Side-chain replacements in a nanobody designed against a bacterial nucleotidyltransferase

The target was a bacterial nucleotidyltransferase, possibly a single domain of it: MADTIVLGINLAPLQSAFKKFEQFRLHILDEQDRAGAIQAFEFCFELSWKTIKRILFQKGIDVRSPRDAFREAAANELIRDPKIWFQFIEKRNLTSHTYQEATALEIEKIFPLFSAEITHLLQQLIALHE

The starting nanobody, numbered sequentially along its chain, was: QVQLQESGGGLVQPGGSLRLSCAASGLVSSIGTMGWFRQAPGKEREFVAMINTVVGVTDYADSVKGRFTISRDNGKNTVYLQMDSLKPEDTAVYYCAADPGTDLRLNENSPTVSWGQGTQVTVSS

Co-folded model of the target and the binder:
């Protein structure tokens, strides 16, 4: 996979984080696997909103929070629906409670939707490069 | 709407190799995952392999791991299935599939999945 620079921002960190998240989430067999996937989810989520923030800044839009970033990202057609991304915030906030297996399983339920939304975000960002 | 065209099927002896190709056309920028399923006569269609079109992560059915390799040509929106060490039980019609999401293996029956017409692979013994 080649590096992609969009508006001066290298997408490789987000691409690498998402690749690791995909590898982990597709092969969850036990609690240890799930903990690893959740850690990858956390990292990928943080990189996604930080990357959105940097892209929006290059477009003249300065956002100060993940919620503002997702509203502006939707308005700029980088993501489909900010309310879906608000769900990701909620699951990200639960990650400090994964010592309870029920909480870890709850977080795992969002992984397919998160995977699809990050894929879409990366497709939109790559389209800007072109 | 995505159109998929398979090629590369045929007749091969056990232990032989084949390479399948699937070219995607139409609204290809919306594809999140591409992959292969197969259906033998009298059996249900089964997952073979998939690849994420953005980050290239792959997944395989246990029955083909180590023998089959899925890959993608970024410049042509084409995926390939390299099939080595073929066995009679690999005999089937192989279908290319594409989905906007990333769980093609789990989403097989979703209306979002686009399908090719299939290509016959026969391993004679």
């Amino acid at each position: 996979m080649a590096d992609t620079i969009v508006l001066g921002i290298n997408l490789a960190p987000l691409q690498s984080a998402f690749k690791k998240f995909e590898q982990f989430r597709l092969h969850i067999l036990d609690e240890q696997d799930r903990a690893g996937a959740i850690q990858a989810f956390e990292f990928c989520f943080e990189l996604s909103w930080k990357t959105i923030k940097r892209i929006l800044f290059q477009k003249g839009i300065d956002v100060r929070s993940p919620r503002d970033a997702f509203r502006e990202a939707a308005a700029n057609e980088l993501i489909r629906d900010p309310k879906i991304w608000f769900q990701f915030i909620e699951k990200r906030n639960l990650t400090s409670h994964t010592y309870q297996e029920a909480t870890a399983l709850e977080i795992e339920k969002i992984f397919p939707l998160f995977s699809a939304e990050i894929t879409h975000l990366l497709q939109q960002l790559i389209a800007l490069h072109e | 709407q995505v159109q998929l065209q398979e090629s590369g099927g045929g007749l091969v002896q056990p232990g032989g190799s084949l390479r399948l190709s699937c070219a995607a056309s139409g609204l290809v920028s919306s594809i999140g995952t591409m992959g292969w399923f197969r259906q033998a006569p009298g059996k249900e269609r089964e997952f073979v392999a998939m690849i994420n079109t953005v980050v290239g992560v792959t997944d395989y059915a246990d029955s083909v791991k180590g023998r089959f390799t899925i890959s993608r040509d970024n410049g042509k929106n084409t995926v390939y299935l390299q099939m080595d060490s073929l066995k009679p039980e690999d005999t089937a019609v192989y279908y290319c599939a594409a989905d906007p999401g990333t769980d093609l293996r789990l989403n097989e029956n979703s209306p979002t999945v686009s399908w090719g017409q299939g290509t016959q692979v026969t391993v004679s013994s």

None of these binders was made or assayed, and all structures and outcomes are computational predictions.

The first variant carried L106->K in the binder's CDR3, where the leucine had no persistent contact with the target. The binder was predicted to outperform the starting design, and K106 was carried forward. The lysine made no lasting contact either, so the interface did not explain the gain.

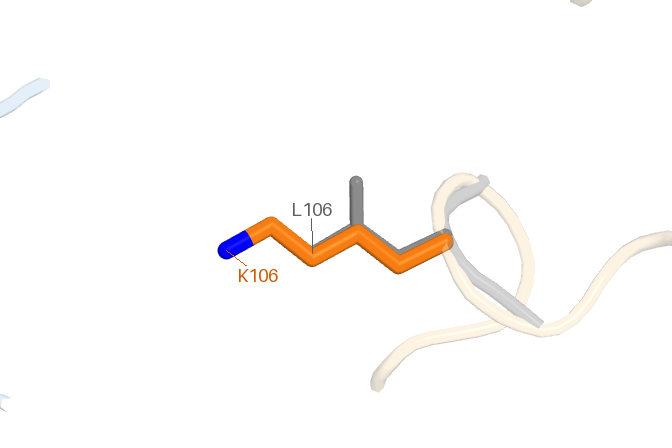
The L106->K site, with no target residue near enough to draw; close-ups show old side chains in gray, new ones in orange and target residues in blue. Only one of the repeated predictions is pictured each time, with dashes for its possible hydrogen bonds; the description keeps to bonds found in a majority of the models.

The next variant combined D59->N in CDR2 with T102->S and N109->R in CDR3. D59 had grazed target H27, and N109 had no stable contact. T102 had hydrogen-bonded to target R25 and S115 and packed against S115 and T119. The variant lost predicted affinity. N59 only brushed target L26 and H27, R109 found no partner, and S102 kept the hydrogen bonds but no longer reached T119. That lost packing was a possible cause, although the replacements were not separated here.

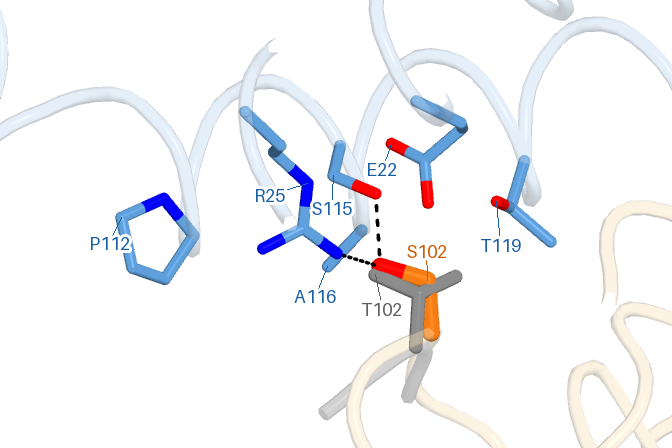
T102->S with target R25, P112, S115, A116 and T119.

V54->L in CDR2 was paired with T102->L and D103->P in CDR3. V54 had rested on target T119, L122 and Q123, T102 had bonded to R25 and S115, and D103 had formed a salt bridge with R25. In the model, the combination seemed to hurt binding severely. No reliable complex emerged. Removing both the hydroxyl and the carboxylate beside R25 may have contributed, as may crowding at position 54.

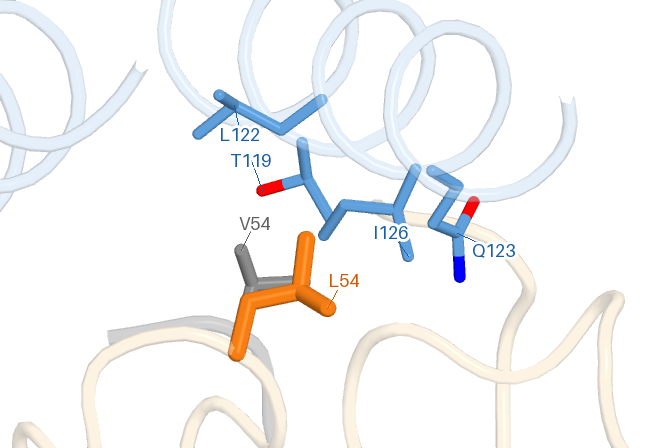
V54->L with target T119, L122, Q123 and I126.

M50->I, T53->H and V55->Y were evaluated together in CDR2. M50 had lain against target L26, T53 had just reached Q123, and V55 had packed on Q15, F18 and K19. This binder was predicted to bind far more weakly than the best design so far. Its position on the target was uncertain. The new rings may have been too bulky against the helical surface, but no single replacement could be blamed.

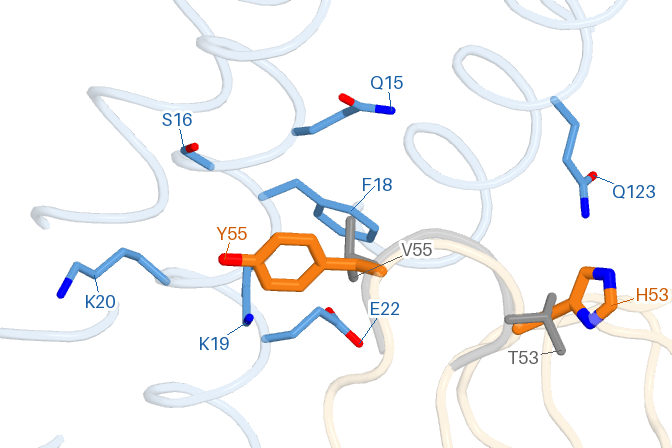
V55->Y and T53->H laid onto the earlier design's pose, with target Q15, F18, K19, E22 and Q123.

T102->S was then assessed alone, removing a methyl group from the threonine that contacted target R25, S115 and T119. The binder was predicted to underperform the best design so far. Serine preserved the bonds to R25 and S115 and added one to the backbone of target A116, but packing on T119 disappeared. In this setting, the added polar contact apparently did not make up for leaving T119 less covered.

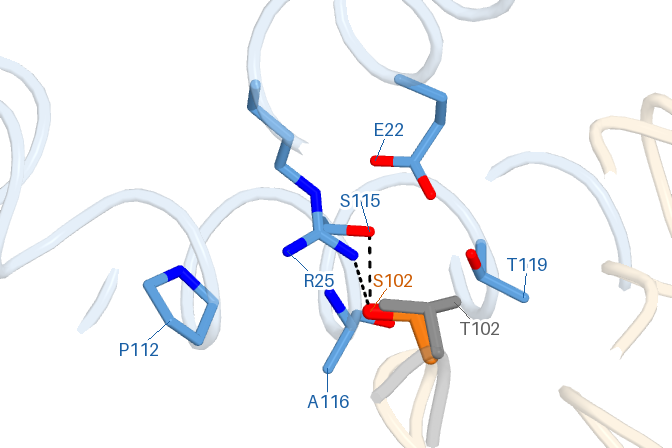
T102->S with target E22, R25, S115, A116 and T119.

V57->Y replaced a CDR2 valine seated against target K19, E22 and Q23. The variant lost much of its predicted affinity, and no dependable binding arrangement was found. Although those target residues are charged or polar, their side-chain carbons can cradle a small hydrophobic group. A tyrosine ring was probably too large for that space.

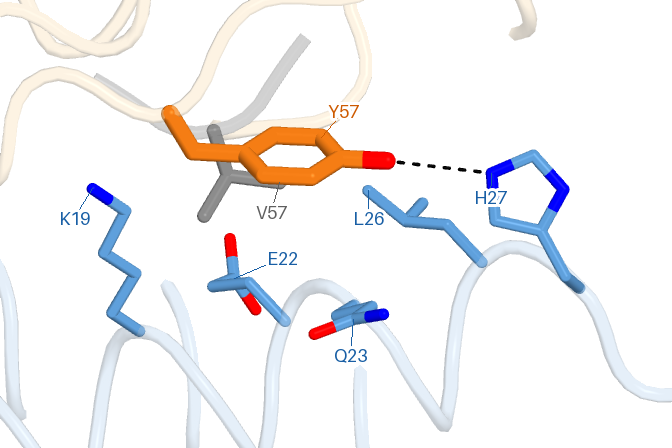
V57->Y with target K19, E22, Q23, L26 and H27.

In CDR1, S30->R, I31->T and G32->R were introduced together. S30 had skimmed target Q123, the backbone of I31 had hydrogen-bonded to it, and G32 had lightly touched T119 and Q123. The set seemed to be very damaging to modelled binding, and the nanobody could not be placed with confidence. Long, charged arginines may have been hard to accommodate where the loop backbone ran close to the target helix.

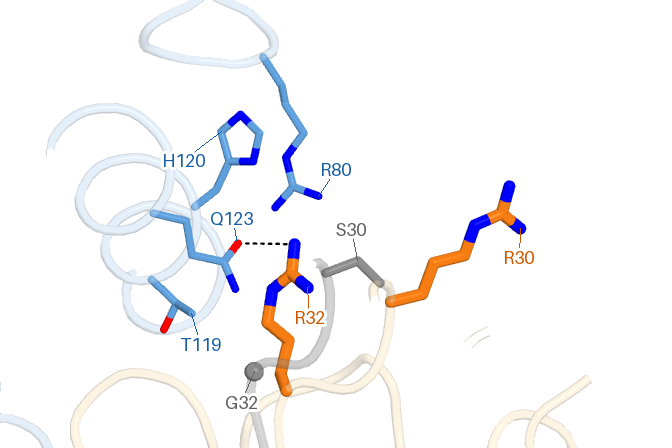
G32->R and S30->R with target R80, T119, H120 and Q123.

Another variant joined G32->A in CDR1 to T102->S and E108->P in CDR3. G32 had made only slight contact with target T119 and Q123, T102 had engaged R25, S115 and T119, and the binder's E108 had no regular partner. This binder was predicted to bind more strongly than the best design so far, and all three replacements were carried forward.

A32 now packed on target T119, while P108 made no steady contact. S102 bonded to R25, S115 and the backbone of A116, and packed on P112 and S115. Elsewhere, binder N52 and T53 gained hydrogen bonds to T119 and Q123, respectively, and D103 exchanged its salt bridge with R25 for packing on P112. Since serine alone had been unfavorable, the gain depended on its companions. Alanine may have supplied the T119 packing that serine gave up, and proline may have stiffened CDR3.

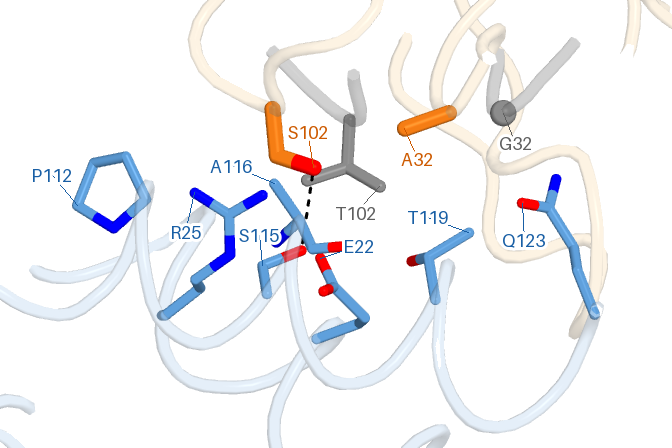
T102->S and G32->A with target R25, P112, S115, A116, T119 and Q123.

V55->E, D59->Y and S102->T were assessed next. V55 had sat on target Q15, F18 and K19, D59 had lain at the edge of L26 and H27, and S102 had contacted R25, P112, S115 and A116. The binder was predicted to fall far short of the best design so far. No trustworthy complex was obtained. Placing a charge beside F18 was a plausible liability, though the other replacements could also have contributed.

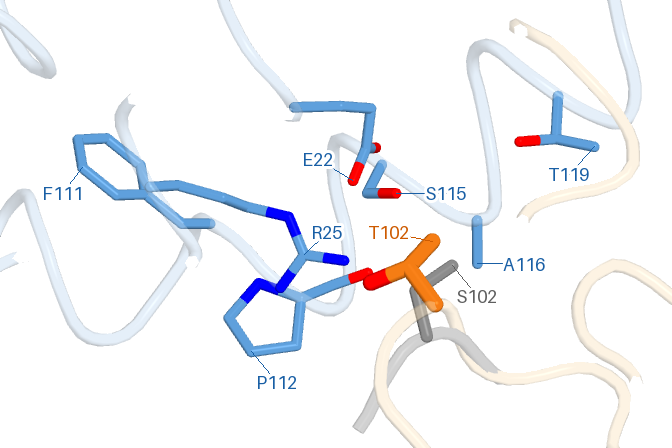
S102->T laid onto the earlier design's pose, with target R25, P112, S115, A116 and T119.

D59->F put an aromatic ring in place of the aspartate that had only grazed target L26 and H27. The variant kept about the same predicted affinity and was not adopted. Phenylalanine packed on both residues, so there was room for a ring here, but the added contact brought no clear benefit.

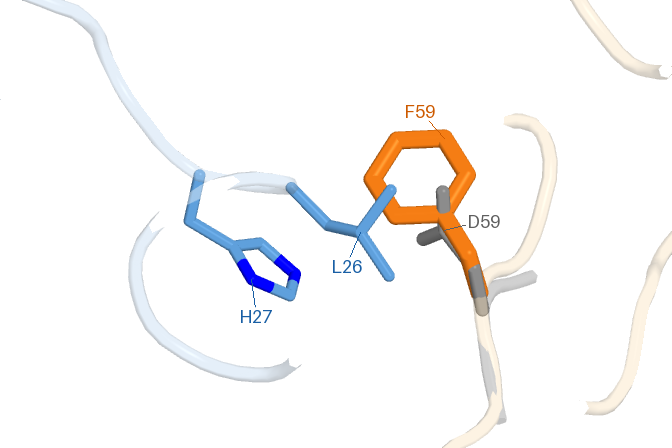
D59->F with target L26 and H27.

V57->S exchanged the valine lying on target K19, E22 and Q23 for a smaller, polar residue. The calculation suggested that this hurt binding greatly. Serine hydrogen-bonded to E22 and packed against it, but lost K19 and Q23, and binder M50 also lost its packing on L26. Taken with the tyrosine result, this implied that position 57 needed a compact hydrophobic side chain, for which a hydrogen bond was a poor substitute.

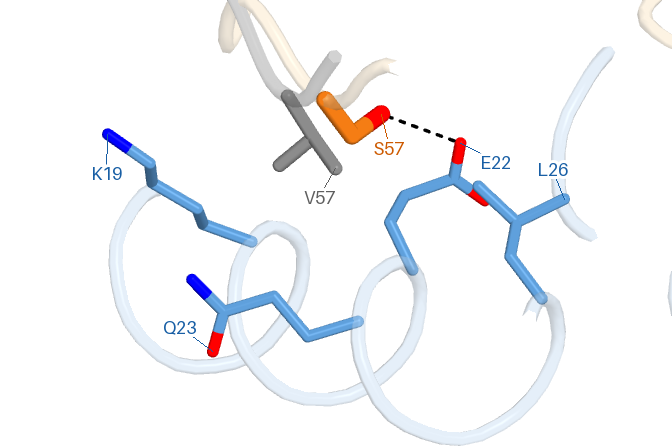
V57->S with target K19, E22, Q23 and L26.

V55->E was evaluated by itself, at the valine that packed on target Q15, F18 and K19. This binder was expected to bind much more weakly than the best design so far, and it had no well-defined position on the target. Despite the nearby lysine, the site apparently called for nonpolar contact. A carboxylate would be costly to bury against F18 and might be repelled by target E22. This replacement alone could have accounted for the earlier loss with V55->E, D59->Y and S102->T.

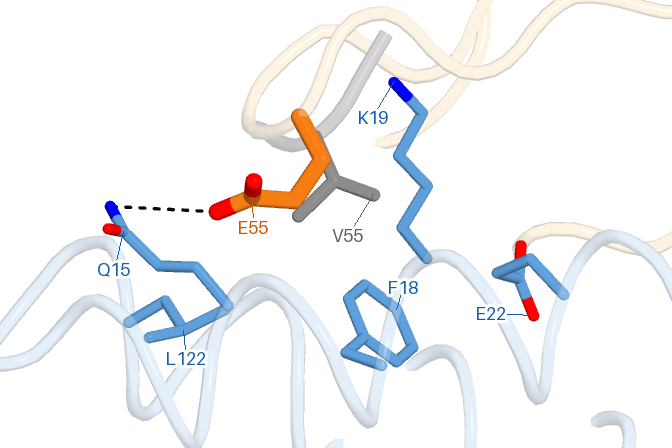
V55->E with target Q15, F18, K19, E22 and L122.

V55->I and D59->N were assessed with G101->A in CDR3. V55 had covered target Q15, F18 and K19, whereas D59 had only brushed L26 and H27, and G101 had scarcely reached A116. The binder was predicted to outperform the best design so far, and all three replacements were retained.

I55 kept the valine's partners, N59 packed on L26 and hydrogen-bonded to H27, and A101 lightly touched target P112 and A116. The hydrogen bonds from binder T53 to Q123 and from S102 to the A116 backbone were lost. Isoleucine may have filled the F18 patch more completely, and the neutral amide may have suited the L26 and H27 edge, but their shares of the gain were unresolved.

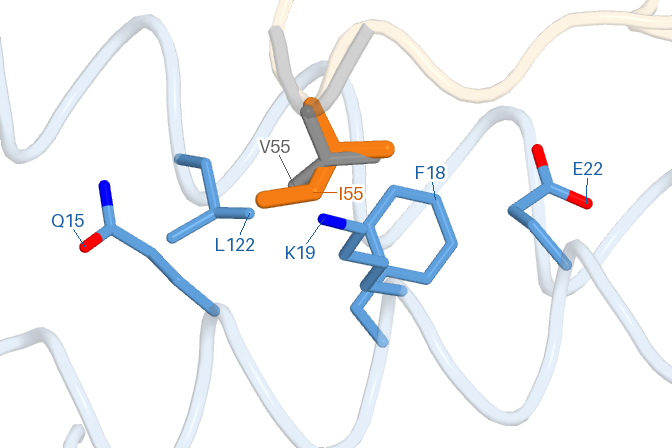
V55->I with target Q15, F18, K19, E22 and L122.

A further variant carried N59->S, S102->T and D103->N. N59 had engaged target L26 and H27, S102 had bonded to R25 and S115 and packed on S115 and A116, and D103 had leaned on P112. The variant lost a great deal of predicted affinity. S59 only grazed H27, while N103 stayed on P112. T102 kept the serine's contacts and added a bond to the P112 backbone, without regaining T119. The lost contacts at position 59 may have mattered, as may the removal of negative charge near R25.

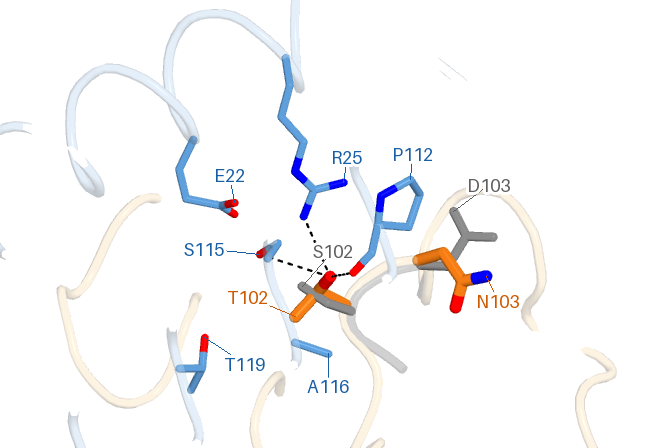
S102->T and D103->N with target R25, P112, S115, A116 and T119.

M50->I and T53->Y were combined with S102->R. M50 had packed on target L26, T53 had lain at the fringe of T119 and Q123, and S102 had been hydrogen-bonded to R25 and S115. Together these seemed to hurt predicted binding badly, and no convincing complex formed. Arginine would bring bulk and a like charge next to R25. However, the earlier variant with I50 and a ring at position 53 had also fared poorly, so the cause remained open.

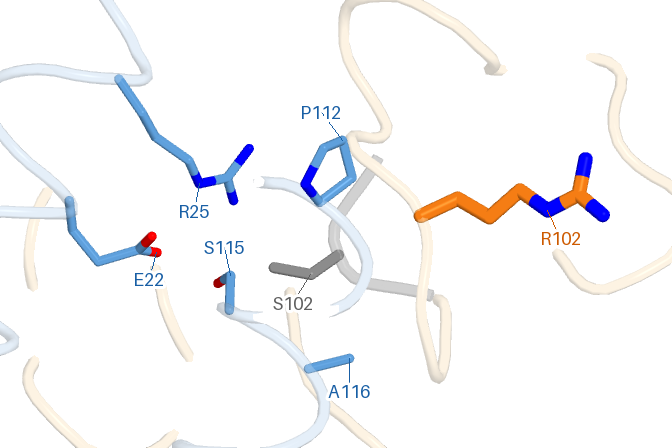
S102->R with target E22, R25, P112, S115 and A116.

I31->L, N59->H and S102->T were evaluated together. I31 had bonded to target Q123 through its backbone, N59 had contacted L26 and H27, and S102 had engaged R25, S115 and A116. This binder was predicted to bind far more weakly than the best design so far. L31 kept the backbone bond, H59 packed on L26 and H27 and bonded to H27, and T102 again added a bond to the P112 backbone. These contacts did not explain the loss. Every return to T102 had accompanied a large predicted drop, suggesting that the remodelled site preferred serine, but that reversal was never isolated.

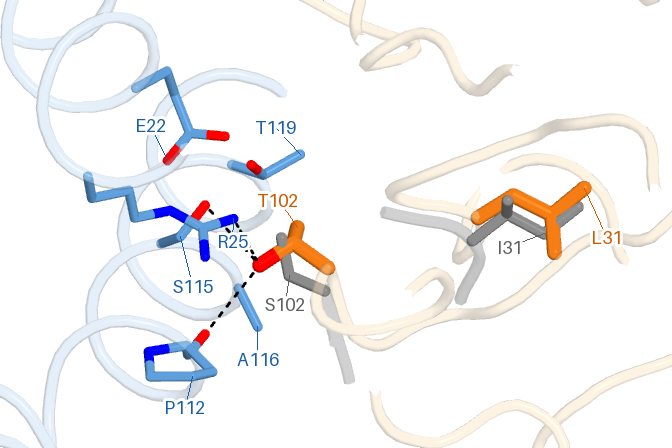
S102->T and I31->L with target R25, P112, S115, A116 and T119.

The best design overall carried G32->A, V55->I, D59->N, G101->A, T102->S, L106->K and E108->P. It had a confidently modelled interface and was predicted to bind far better than the starting nanobody.

Its sequence was: QVQLQESGGGLVQPGGSLRLSCAASGLVSSIATMGWFRQAPGKEREFVAMINTVIGVTNYADSVKGRFTISRDNGKNTVYLQMDSLKPEDTAVYYCAADPASDLRKNPNSPTVSWGQGTQVTVSS

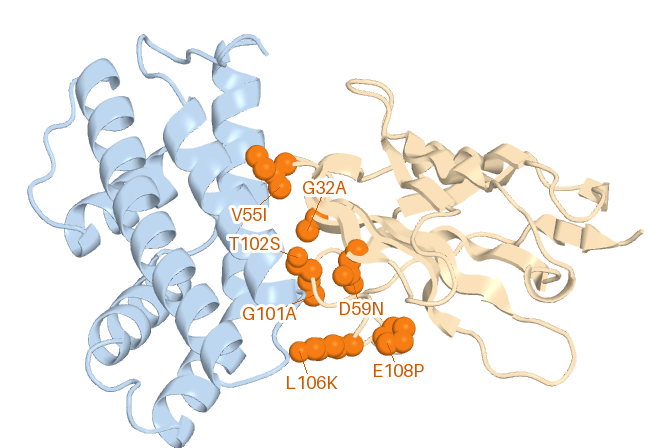
The final complex, with the target in pale blue, the binder in pale orange and side chains that differ from the start as orange spheres.

Overall, the predictions favored compact hydrophobic side chains in CDR2: isoleucine or valine at binder position 55 against target Q15, F18 and K19, and valine at 57 against K19, E22 and Q23. V54 on target T119, L122 and Q123 and M50 on L26 completed this packing, though neither was varied alone. Around it, the best design had hydrogen bonds from the binder's I31 backbone to Q123, from N52 to E22 and T119, and from N59 to H27, with D103 resting on P112. Position 102 favored a small hydroxyl side chain for target R25 and S115, with serine preferred only in designs where A32 covered T119.

The clearest things to avoid were glutamate at binder position 55 and either tyrosine or serine at 57. Arginines in CDR1, rings at 53, and tyrosine at 55 or leucine or arginine at 102 were disfavored only as parts of combinations. The predictions favored a close fit to the target's helices over simply adding contacts, since extra hydrogen bonds or packing repeatedly came without a modelled gain.